# Side-chain swaps in a minibinder against diadenosine hexaphosphate hydrolase

The target was a bacterial diadenosine hexaphosphate hydrolase: MKTSAGILLYRPFEDGDIEVLLVRPSGLHRSGGPKPWSLPKGLPDPGETLEQAARRETWEEAGVKAADLFPLGSIQYTTKSRKIVHAWGGLIPDDADPHCASWEVDRVAFLSVDEAHSVLHRDQRPFVDRLVEYLTEDLDGFRNAEREVG

The starting design was an 81-residue minibinder: NPMTIEEQLEDLERRMERAVEAVRGALALSEASGEPFVHRQKSGRRAFRIADPQSASPARDILRTRYLILAKPLRKKLAAQ

Computed backbone of the complex, before any changes:
């Protein structure tokens, strides 16, 4: 089983629309077409936490140093092997300049929620839904904060 | 009496400001106690640290974004008047 970690960055517009930052891995799908888009992600290096790996991979693939993050949980799926992906969401930093920062990525772009759903790796689509869920909860959801046990 | 669209937008902004103040209050409590504070997601999937003396909190960014999203249909109605 392989465990990887990534970040789904978003940007809001004053009109209330949002876009998410996705990458397209270089190369071809087994069927001969381009690979599905993905959030920036990768395997942790020795000694990294998953969040540290997510931040490093976002920098290495898209050239963005993520700032404050919130968890989006994980997804699990099987292709040729079982995979777990952990993700965080976060607001794109004001000074970010996303680009193809690695030969392993041939596209980097902001996409609308609908575009992201249509082009994203199918098993990663729940991360977009979870991000939207966080961003559409009501405004008083944080009033009942409590001390963390343990 | 139903609120006008302008009044609904003003109410939405006041609600955002109150939520931001609640986060500031949680940050102050976290700093005073030296312990993190969490918010539990409505779905029950995770609890999030919204105040932590060792790190920044994403809660303000989330609240601003929620405001912009919630305001969108009201601004569209206002522009159509």
């Amino acid at each position: 089983m392989k465990t990887s970690a990534g970040i789904l960055l978003y940007r809001p517009f004053e009109d209330g629309d949002i876009e998410v930052l996705l990458v397209r891995p270089s190369g071809l799908h087994r069927s001969g077409g381009p690979k599905p888009w993905s959030l920036p992600k990768g395997l942790p290096d020795p000694g990294e936490t998953l969040e540290q790996a997510a931040r490093r991979e976002t920098w290495e693939e898209a050239g963005v140093k993520a700032a404050d993050l919130f968890p989006l949980g994980s997804i699990q799926y099987t292709t040729k092997s079982r995979k777990i992906v952990h993700a965080w969401g976060g607001l794109i930093p004001d000074d970010a300049d996303p680009h193809c920062a690695s030969w392993e990525v041939d596209r980097v772009a902001f996409l609308s929620v609908d575009e992201a759903h249509s082009v994203l790796h199918r098993d990663q689509r729940p991360f977009v839904d979870r991000l939207v869920e966080y961003l559409t909860e009501d405004l008083d959801g944080f009033r009942n904060a409590e001390r963390e046990v343990g | 009496n139903p609120m006008t669209i302008e009044e609904q937008l003003e109410d939405l902004e006041r609600r955002m400001e109150r939520a931001v103040e609640a986060v500031r209050g949680a940050l102050a409590l976290s700093e005073a106690s030296g312990e993190p504070f969490v918010h539990r997601q409505k779905s029950g999937r995770r609890a999030f640290r919204i105040a932590d003396p060792q790190s920044a909190s994403p809660a303000r960014d989330i609240l601003r974004t929620r405001y912009l999203i919630l305001a969108k249909p009201l601004r569209k109605k206002l522009a159509a008047q």

The site centred on the target's last helix, around Tyr134 to Thr136, and the tail running from Glu137 to Glu148. This tail mixes acidic residues with the hydrophobic Leu139 and Phe142. The binder's two helices gathered around that hydrophobic pair, while its first strand ran beside the tail's end. Its second helix also reached an acidic target loop, Glu14 to Asp17.

All structures and effects described here are a model's predictions, plausible but untested by experiment. Each step changed binder residues in the current lead, which at first was the starting design.

## Step 1: p.Arg66Ile

Arg66, in the second helix, hydrogen-bonded to the target backbone at Tyr134 and Asp138, lay against Leu135 and formed a salt bridge with Glu137. With p.Arg66Ile, the predicted affinity of the binder for the target fell sharply. The variant could not be placed reliably, probably because isoleucine lacks arginine's reach, charge and side-chain hydrogen-bond donors.

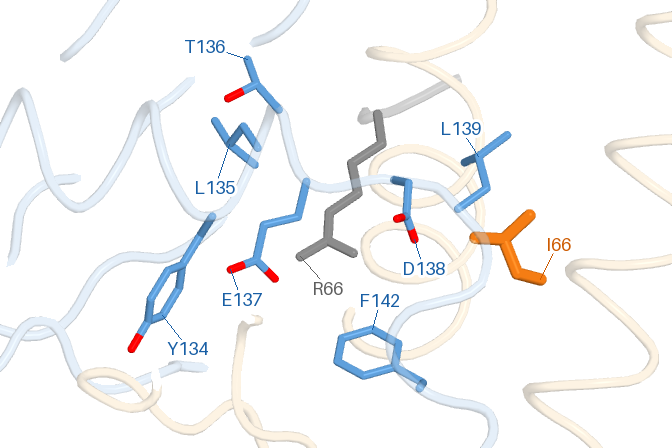
The p.Arg66Ile swap near target Tyr134, Glu137 and Asp138, with the old side chain gray, the new one orange and target residues blue. Here and below, any dashes link polar atoms that lie close in one sampled model; the text goes by what most predictions agree on, which may be fewer bonds.

## Step 2: p.Ile62Lys

Ile62, a helical turn earlier, rested against target Phe70 and Phe142. With p.Ile62Lys, the binder was predicted to grip the target far worse. No dependable complex emerged. Burying a charge between aromatic rings likely cost lysine its surrounding water with little in return.

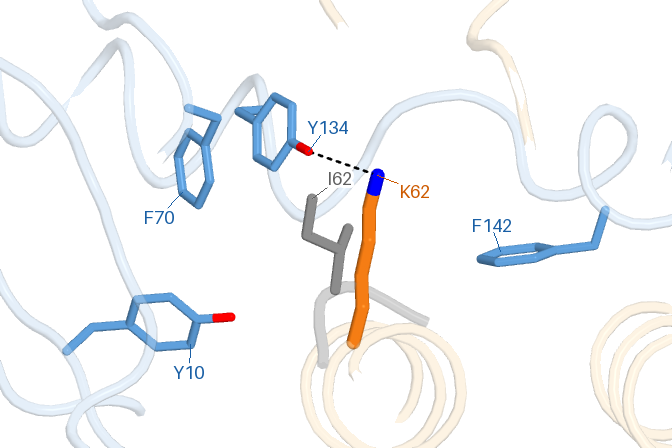
The p.Ile62Lys swap among target Tyr10, Phe70, Tyr134 and Phe142.

## Step 3: p.Leu12Phe/p.Ala59Ile

Leu12, in the first helix, touched target Leu139, and Ala59, in the second, touched target Phe142. Under p.Leu12Phe/p.Ala59Ile, computed affinity went down. The binding geometry became uncertain. Either larger side chain might have crowded the interface, but neither was tried alone.

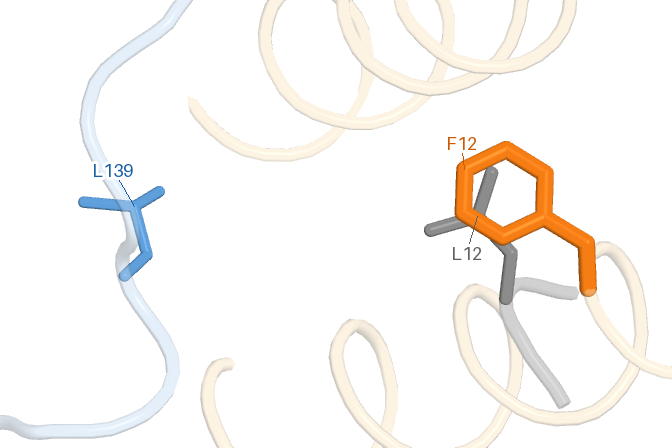
The p.Leu12Phe swap beside target Leu139.

## Step 4: p.Ala56Arg

Ala56, in the second helix, only grazed target Asp68. Predicted affinity after p.Ala56Arg stood about level with that of the current lead, and the swap was not kept. The arginine did form a salt bridge with Asp68. Such pairs often add little when water competes for both charges, which may have applied here.

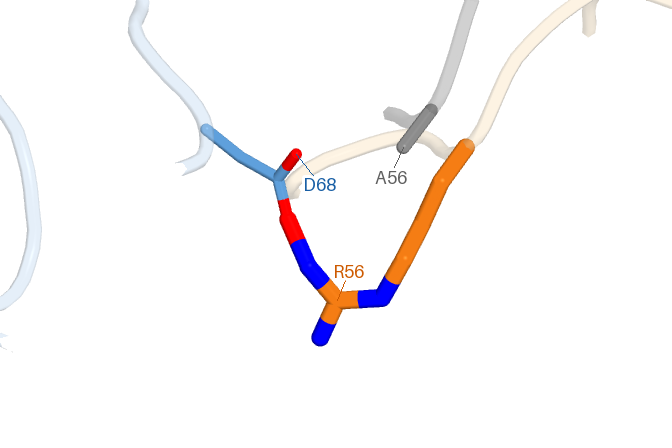
The p.Ala56Arg swap beside target Asp68.

## Step 5: p.Lys42Tyr/p.Leu70Trp

The binder's loop residue Lys42 paired with target Asp138, while Leu70, in the second helix, leaned on target Leu139. The p.Lys42Tyr/p.Leu70Trp combination reduced modelled affinity. With no trustworthy structure to inspect, the lost charge pair and tryptophan's bulk both remained possible causes.

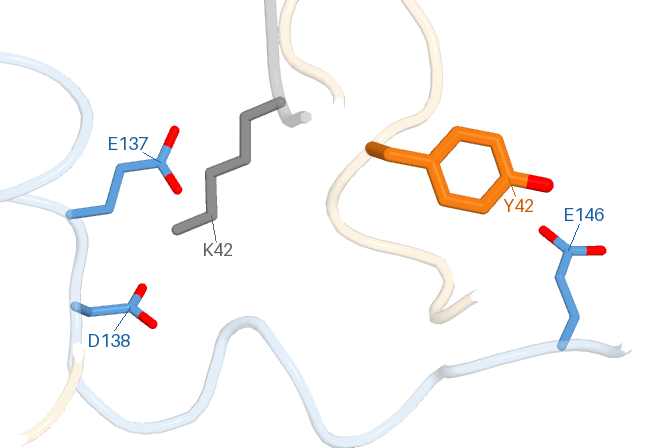
The p.Lys42Tyr swap near target Glu137, Asp138 and Glu146.

## Step 6: p.Leu63Tyr/p.Arg66Asp

Leu63, in the second helix, contacted target Leu139 and Phe142, and Arg66 held the target's backbone and Glu137. With p.Leu63Tyr/p.Arg66Asp, expected affinity fell steeply. The model found no convincing arrangement. Aspartate plausibly repelled the acidic tail while giving up arginine's bonds, although the tyrosine may also have contributed.

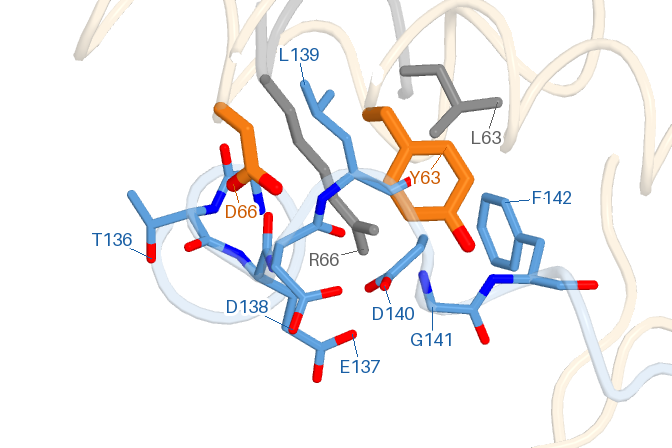
The p.Leu63Tyr/p.Arg66Asp swaps along target Leu135 to Phe142.

## Step 7: p.Pro36Lys

Pro36, just before the first strand, lay against target Glu148 and shared a backbone hydrogen bond with it. With p.Pro36Lys, the binder was predicted to grip worse, and its placement was unclear. Proline restricts the backbone, so it may have held this segment ready to meet the tail.

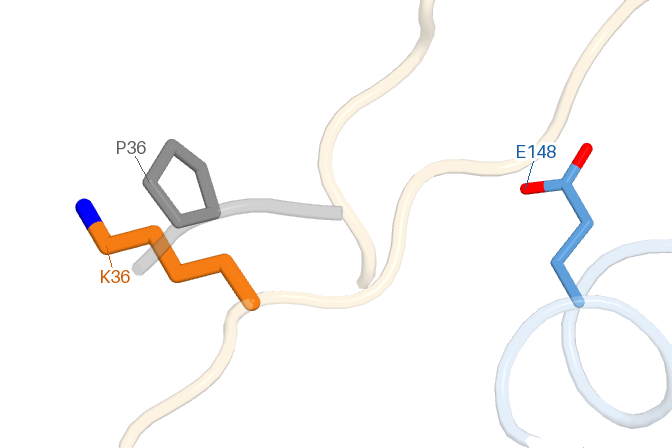
The p.Pro36Lys swap beside target Glu148.

## Step 8: p.His39Leu

His39, in the first strand, hydrogen-bonded to the backbone of target Gly141 and touched Phe142. Under p.His39Leu, predicted affinity went up, and this variant became the current lead.

Leucine gave up the hydrogen bond and nestled against target Phe142 and Ala145, suggesting that this spot suits a nonpolar side chain. Other contacts shifted too: binder Arg15 and Arg18 engaged target Asp140, while binder Val23 left target Phe142.

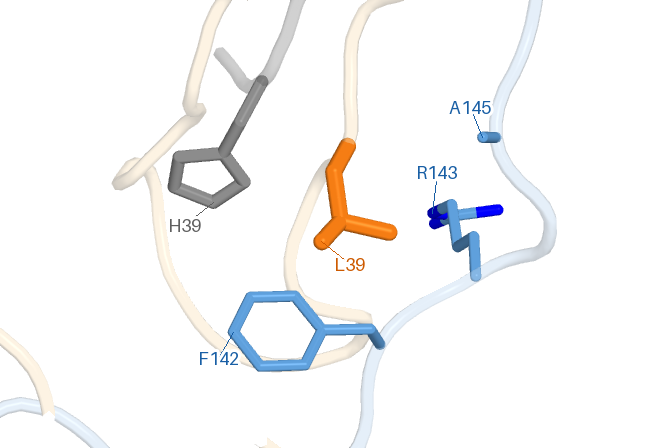
The p.His39Leu swap near target Phe142, Arg143 and Ala145.

## Step 9: p.Met16Phe

Met16, in the first helix, sat against target Leu139. Computed affinity after p.Met16Phe stood roughly level with that of the current lead, so methionine stayed. Phenylalanine touched the same leucine, and either hydrophobic side chain apparently served.

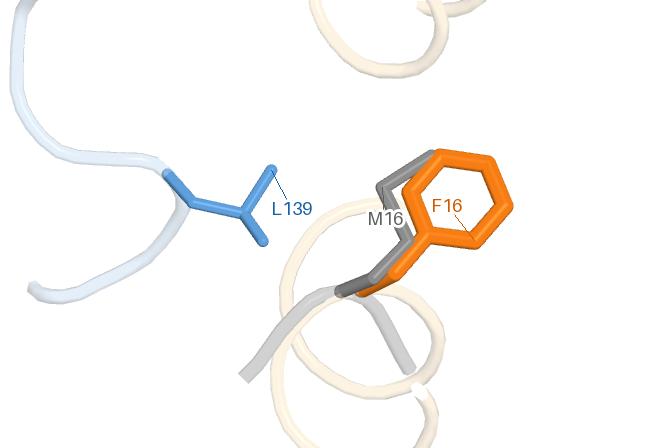
The p.Met16Phe swap beside target Leu139.

## Step 10: p.Arg40Val

Arg40, in the loop after the first strand, made a backbone-to-backbone hydrogen bond with target Arg143. The p.Arg40Val swap greatly reduced predicted affinity and left no reliable complex. The contact alone does not explain this, since valine has the same backbone groups. Its branching close to the main chain may have disfavored the loop's shape.

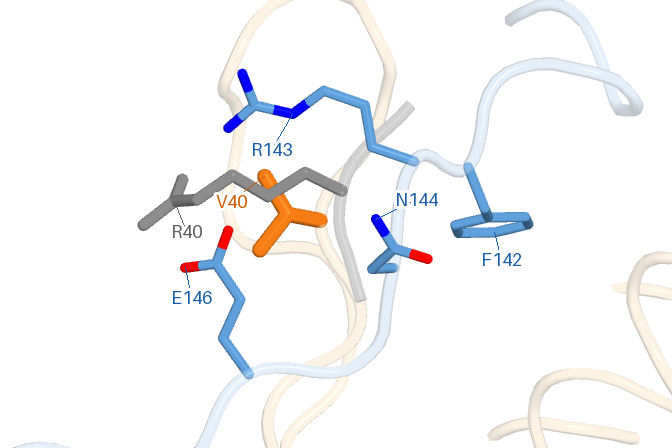
The p.Arg40Val swap near target Phe142, Arg143, Asn144 and Glu146.

## Step 11: p.Phe37Ala

Phe37, in the first strand, spread across target Ala145, Glu146 and Arg147. With p.Phe37Ala, modelled affinity fell a long way. The binder's position became doubtful, presumably because a methyl group could not replace the broad surface on which the tail had rested.

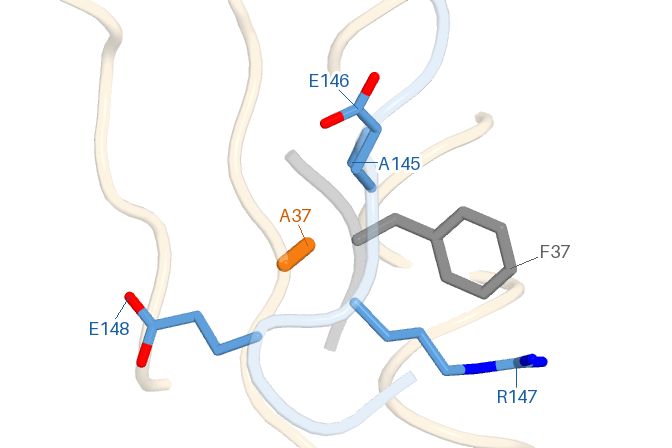
The p.Phe37Ala swap along target Ala145 to Glu148.

## Step 12: p.Glu35His/p.Lys72Glu

The binder's loop residue Glu35 formed a salt bridge with target Arg147, as did Lys72, in the second helix, with target Asp17. With p.Glu35His/p.Lys72Glu, the binder was expected to grip much worse. No clear binding mode remained. Glutamate probably faced repulsion from the acidic target loop, and histidine could not replace a negative charge, but their shares of the loss were unknown.

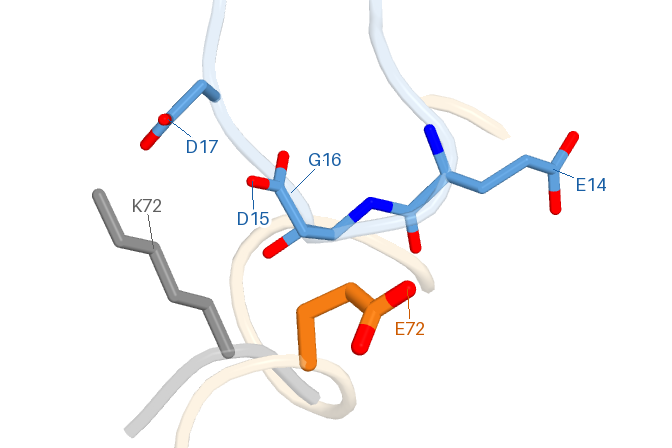
The p.Lys72Glu swap beside target Glu14 to Asp17.

## Step 13: p.Leu70Lys

Leu70 made a hydrophobic contact from the second helix to target Leu139. Under p.Leu70Lys, predicted affinity went up markedly, and the swap joined p.His39Leu in the current lead.

Lysine still touched target Leu139, also lay against Asp138 and hydrogen-bonded to the backbone of Thr136. Nearby, binder Arg66 regained its salt bridge with target Glu137. Lysine likely fitted because its carbon chain preserved packing while its charged tip suited the end of the target helix, where backbone carbonyls and acidic residues cluster.

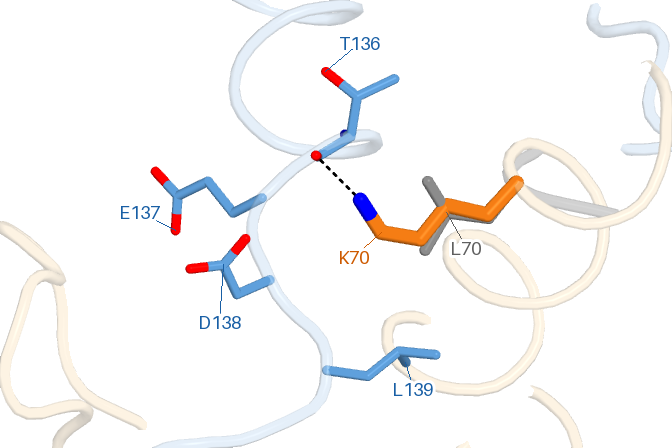
The p.Leu70Lys swap beside target Thr136 to Leu139.

## Step 14: p.Phe37Ile

Binder Phe37 still covered target Ala145 to Arg147. Modelled affinity after p.Phe37Ile stood below that of the current lead. Isoleucine reached the same residues, but neighboring binder Glu35 and Val38 lost packing against the tail. Together with the alanine result, this suggested that hydrophobic bulk helps here and a flat ring fits better.

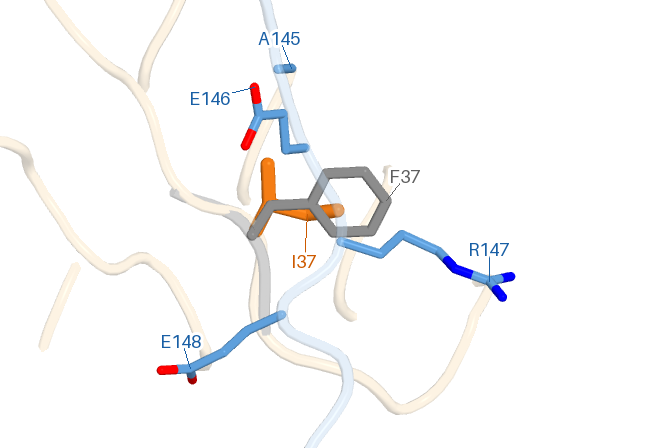
The p.Phe37Ile swap along target Ala145 to Glu148.

## Step 15: p.Glu35Pro

Binder Glu35 lay against target Arg147 and paired with its charge. The p.Glu35Pro swap reduced computed affinity. Proline kept contact with that arginine and gained a hydrogen bond to it through the binder backbone, which apparently did not repay the lost salt bridge. Binder Arg15 also lost its bridge to target Asp140.

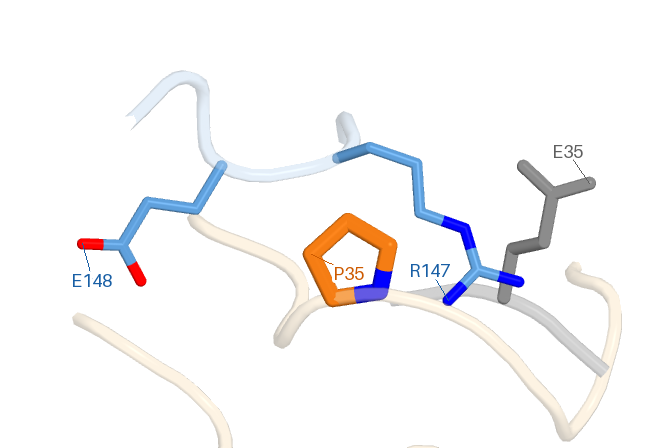
The p.Glu35Pro swap near target Arg147 and Glu148.

## Step 16: p.Leu63Tyr/p.Thr65Leu

In the second helix, Leu63 touched target Phe142 and Thr65 touched target Leu135. With p.Leu63Tyr/p.Thr65Leu, predicted affinity fell heavily, and the complex could not be modelled with confidence. Larger side chains may have overfilled this face. Both variants carrying p.Leu63Tyr fared badly, but each included another swap, so tyrosine's own effect stayed unresolved.

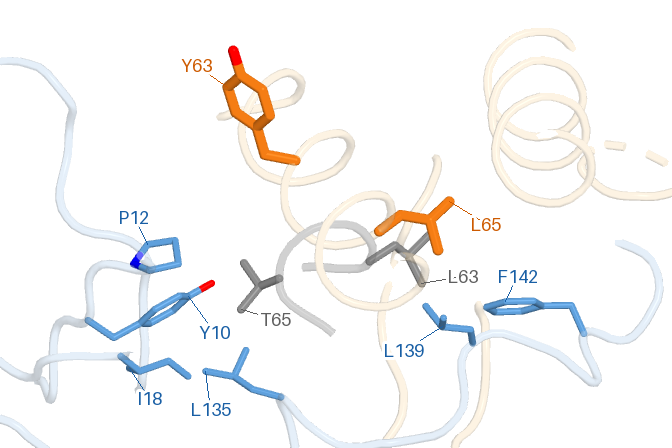
The p.Leu63Tyr/p.Thr65Leu swaps near target Tyr10, Leu135, Leu139 and Phe142.

## Step 17: p.Arg46Gly/p.Pro58Ala

Arg46, in a binder loop, hydrogen-bonded to the backbone of target Pro71 and leaned on Tyr134. Pro58, in the second helix, touched target Asp68. With p.Arg46Gly/p.Pro58Ala, the binder was predicted to grip better, and both swaps were kept.

Glycine only brushed target Tyr134, and alanine retained the Asp68 contact, so the local contacts do not explain the gain. Elsewhere, binder Arg18 regained a salt bridge to target Asp140, while binder Arg66 lost its bridge to target Glu137. Alanine may have steadied the helix, or glycine relaxed the loop, but neither was tested separately.

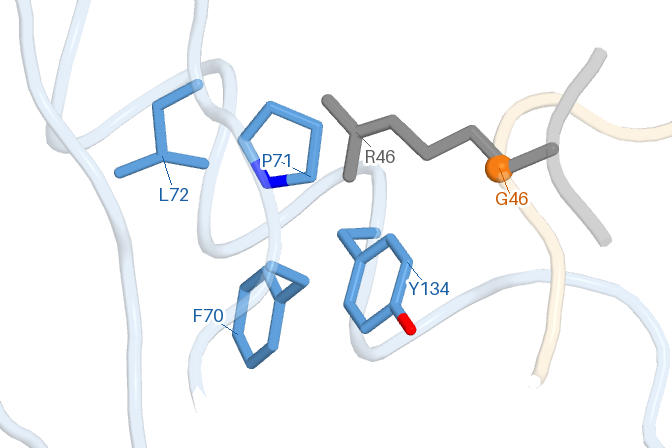
The p.Arg46Gly swap near target Phe70, Pro71, Leu72 and Tyr134.

## The resulting design

The best design of the series carried p.His39Leu/p.Arg46Gly/p.Pro58Ala/p.Leu70Lys. Its predicted affinity stood far above that of the start, and its interface was modelled with confidence.

Its sequence was: NPMTIEEQLEDLERRMERAVEAVRGALALSEASGEPFVLRQKSGRGAFRIADPQSASAARDILRTRYLIKAKPLRKKLAAQ

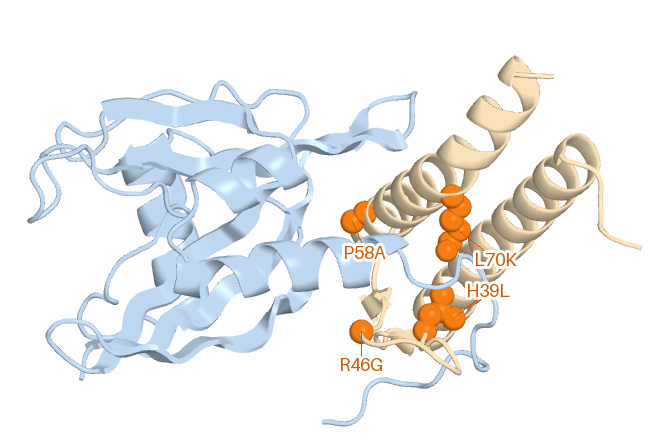
The whole final complex, with the target pale blue, the binder pale orange and the side chains that differ from the start as orange spheres.

## What this target wants from a binder

The predictions favored nonpolar side chains around target Phe142 and the nearby Phe70. Leucine did better than histidine at binder position 39, and isoleucine far better than lysine at 62. Against target Leu139, binder position 16 accepted methionine or phenylalanine.

Where the target helix gives way to the acidic tail, they favored long, positive hydrogen-bond donors: binder Arg66 and Lys70. Both reached the target backbone in the final model.

Along the rest of the tail, they favored backbone pairing through binder Pro36, Val38 and Arg40, supported by the ring of Phe37 and by a negative Glu35 facing target Arg147. Binder Gly46 and Ala58 were favored as a pair.

The predictions argued against putting charge into the aromatic patch, shrinking binder Phe37, or placing lysine at 36 or valine at 40. More tentatively, since the evidence came from paired swaps, they discouraged acidic residues opposite the target's acidic loops and added bulk at binder positions 12, 59, 63, 65 and 70. An extra salt bridge to target Asp68 brought no predicted benefit.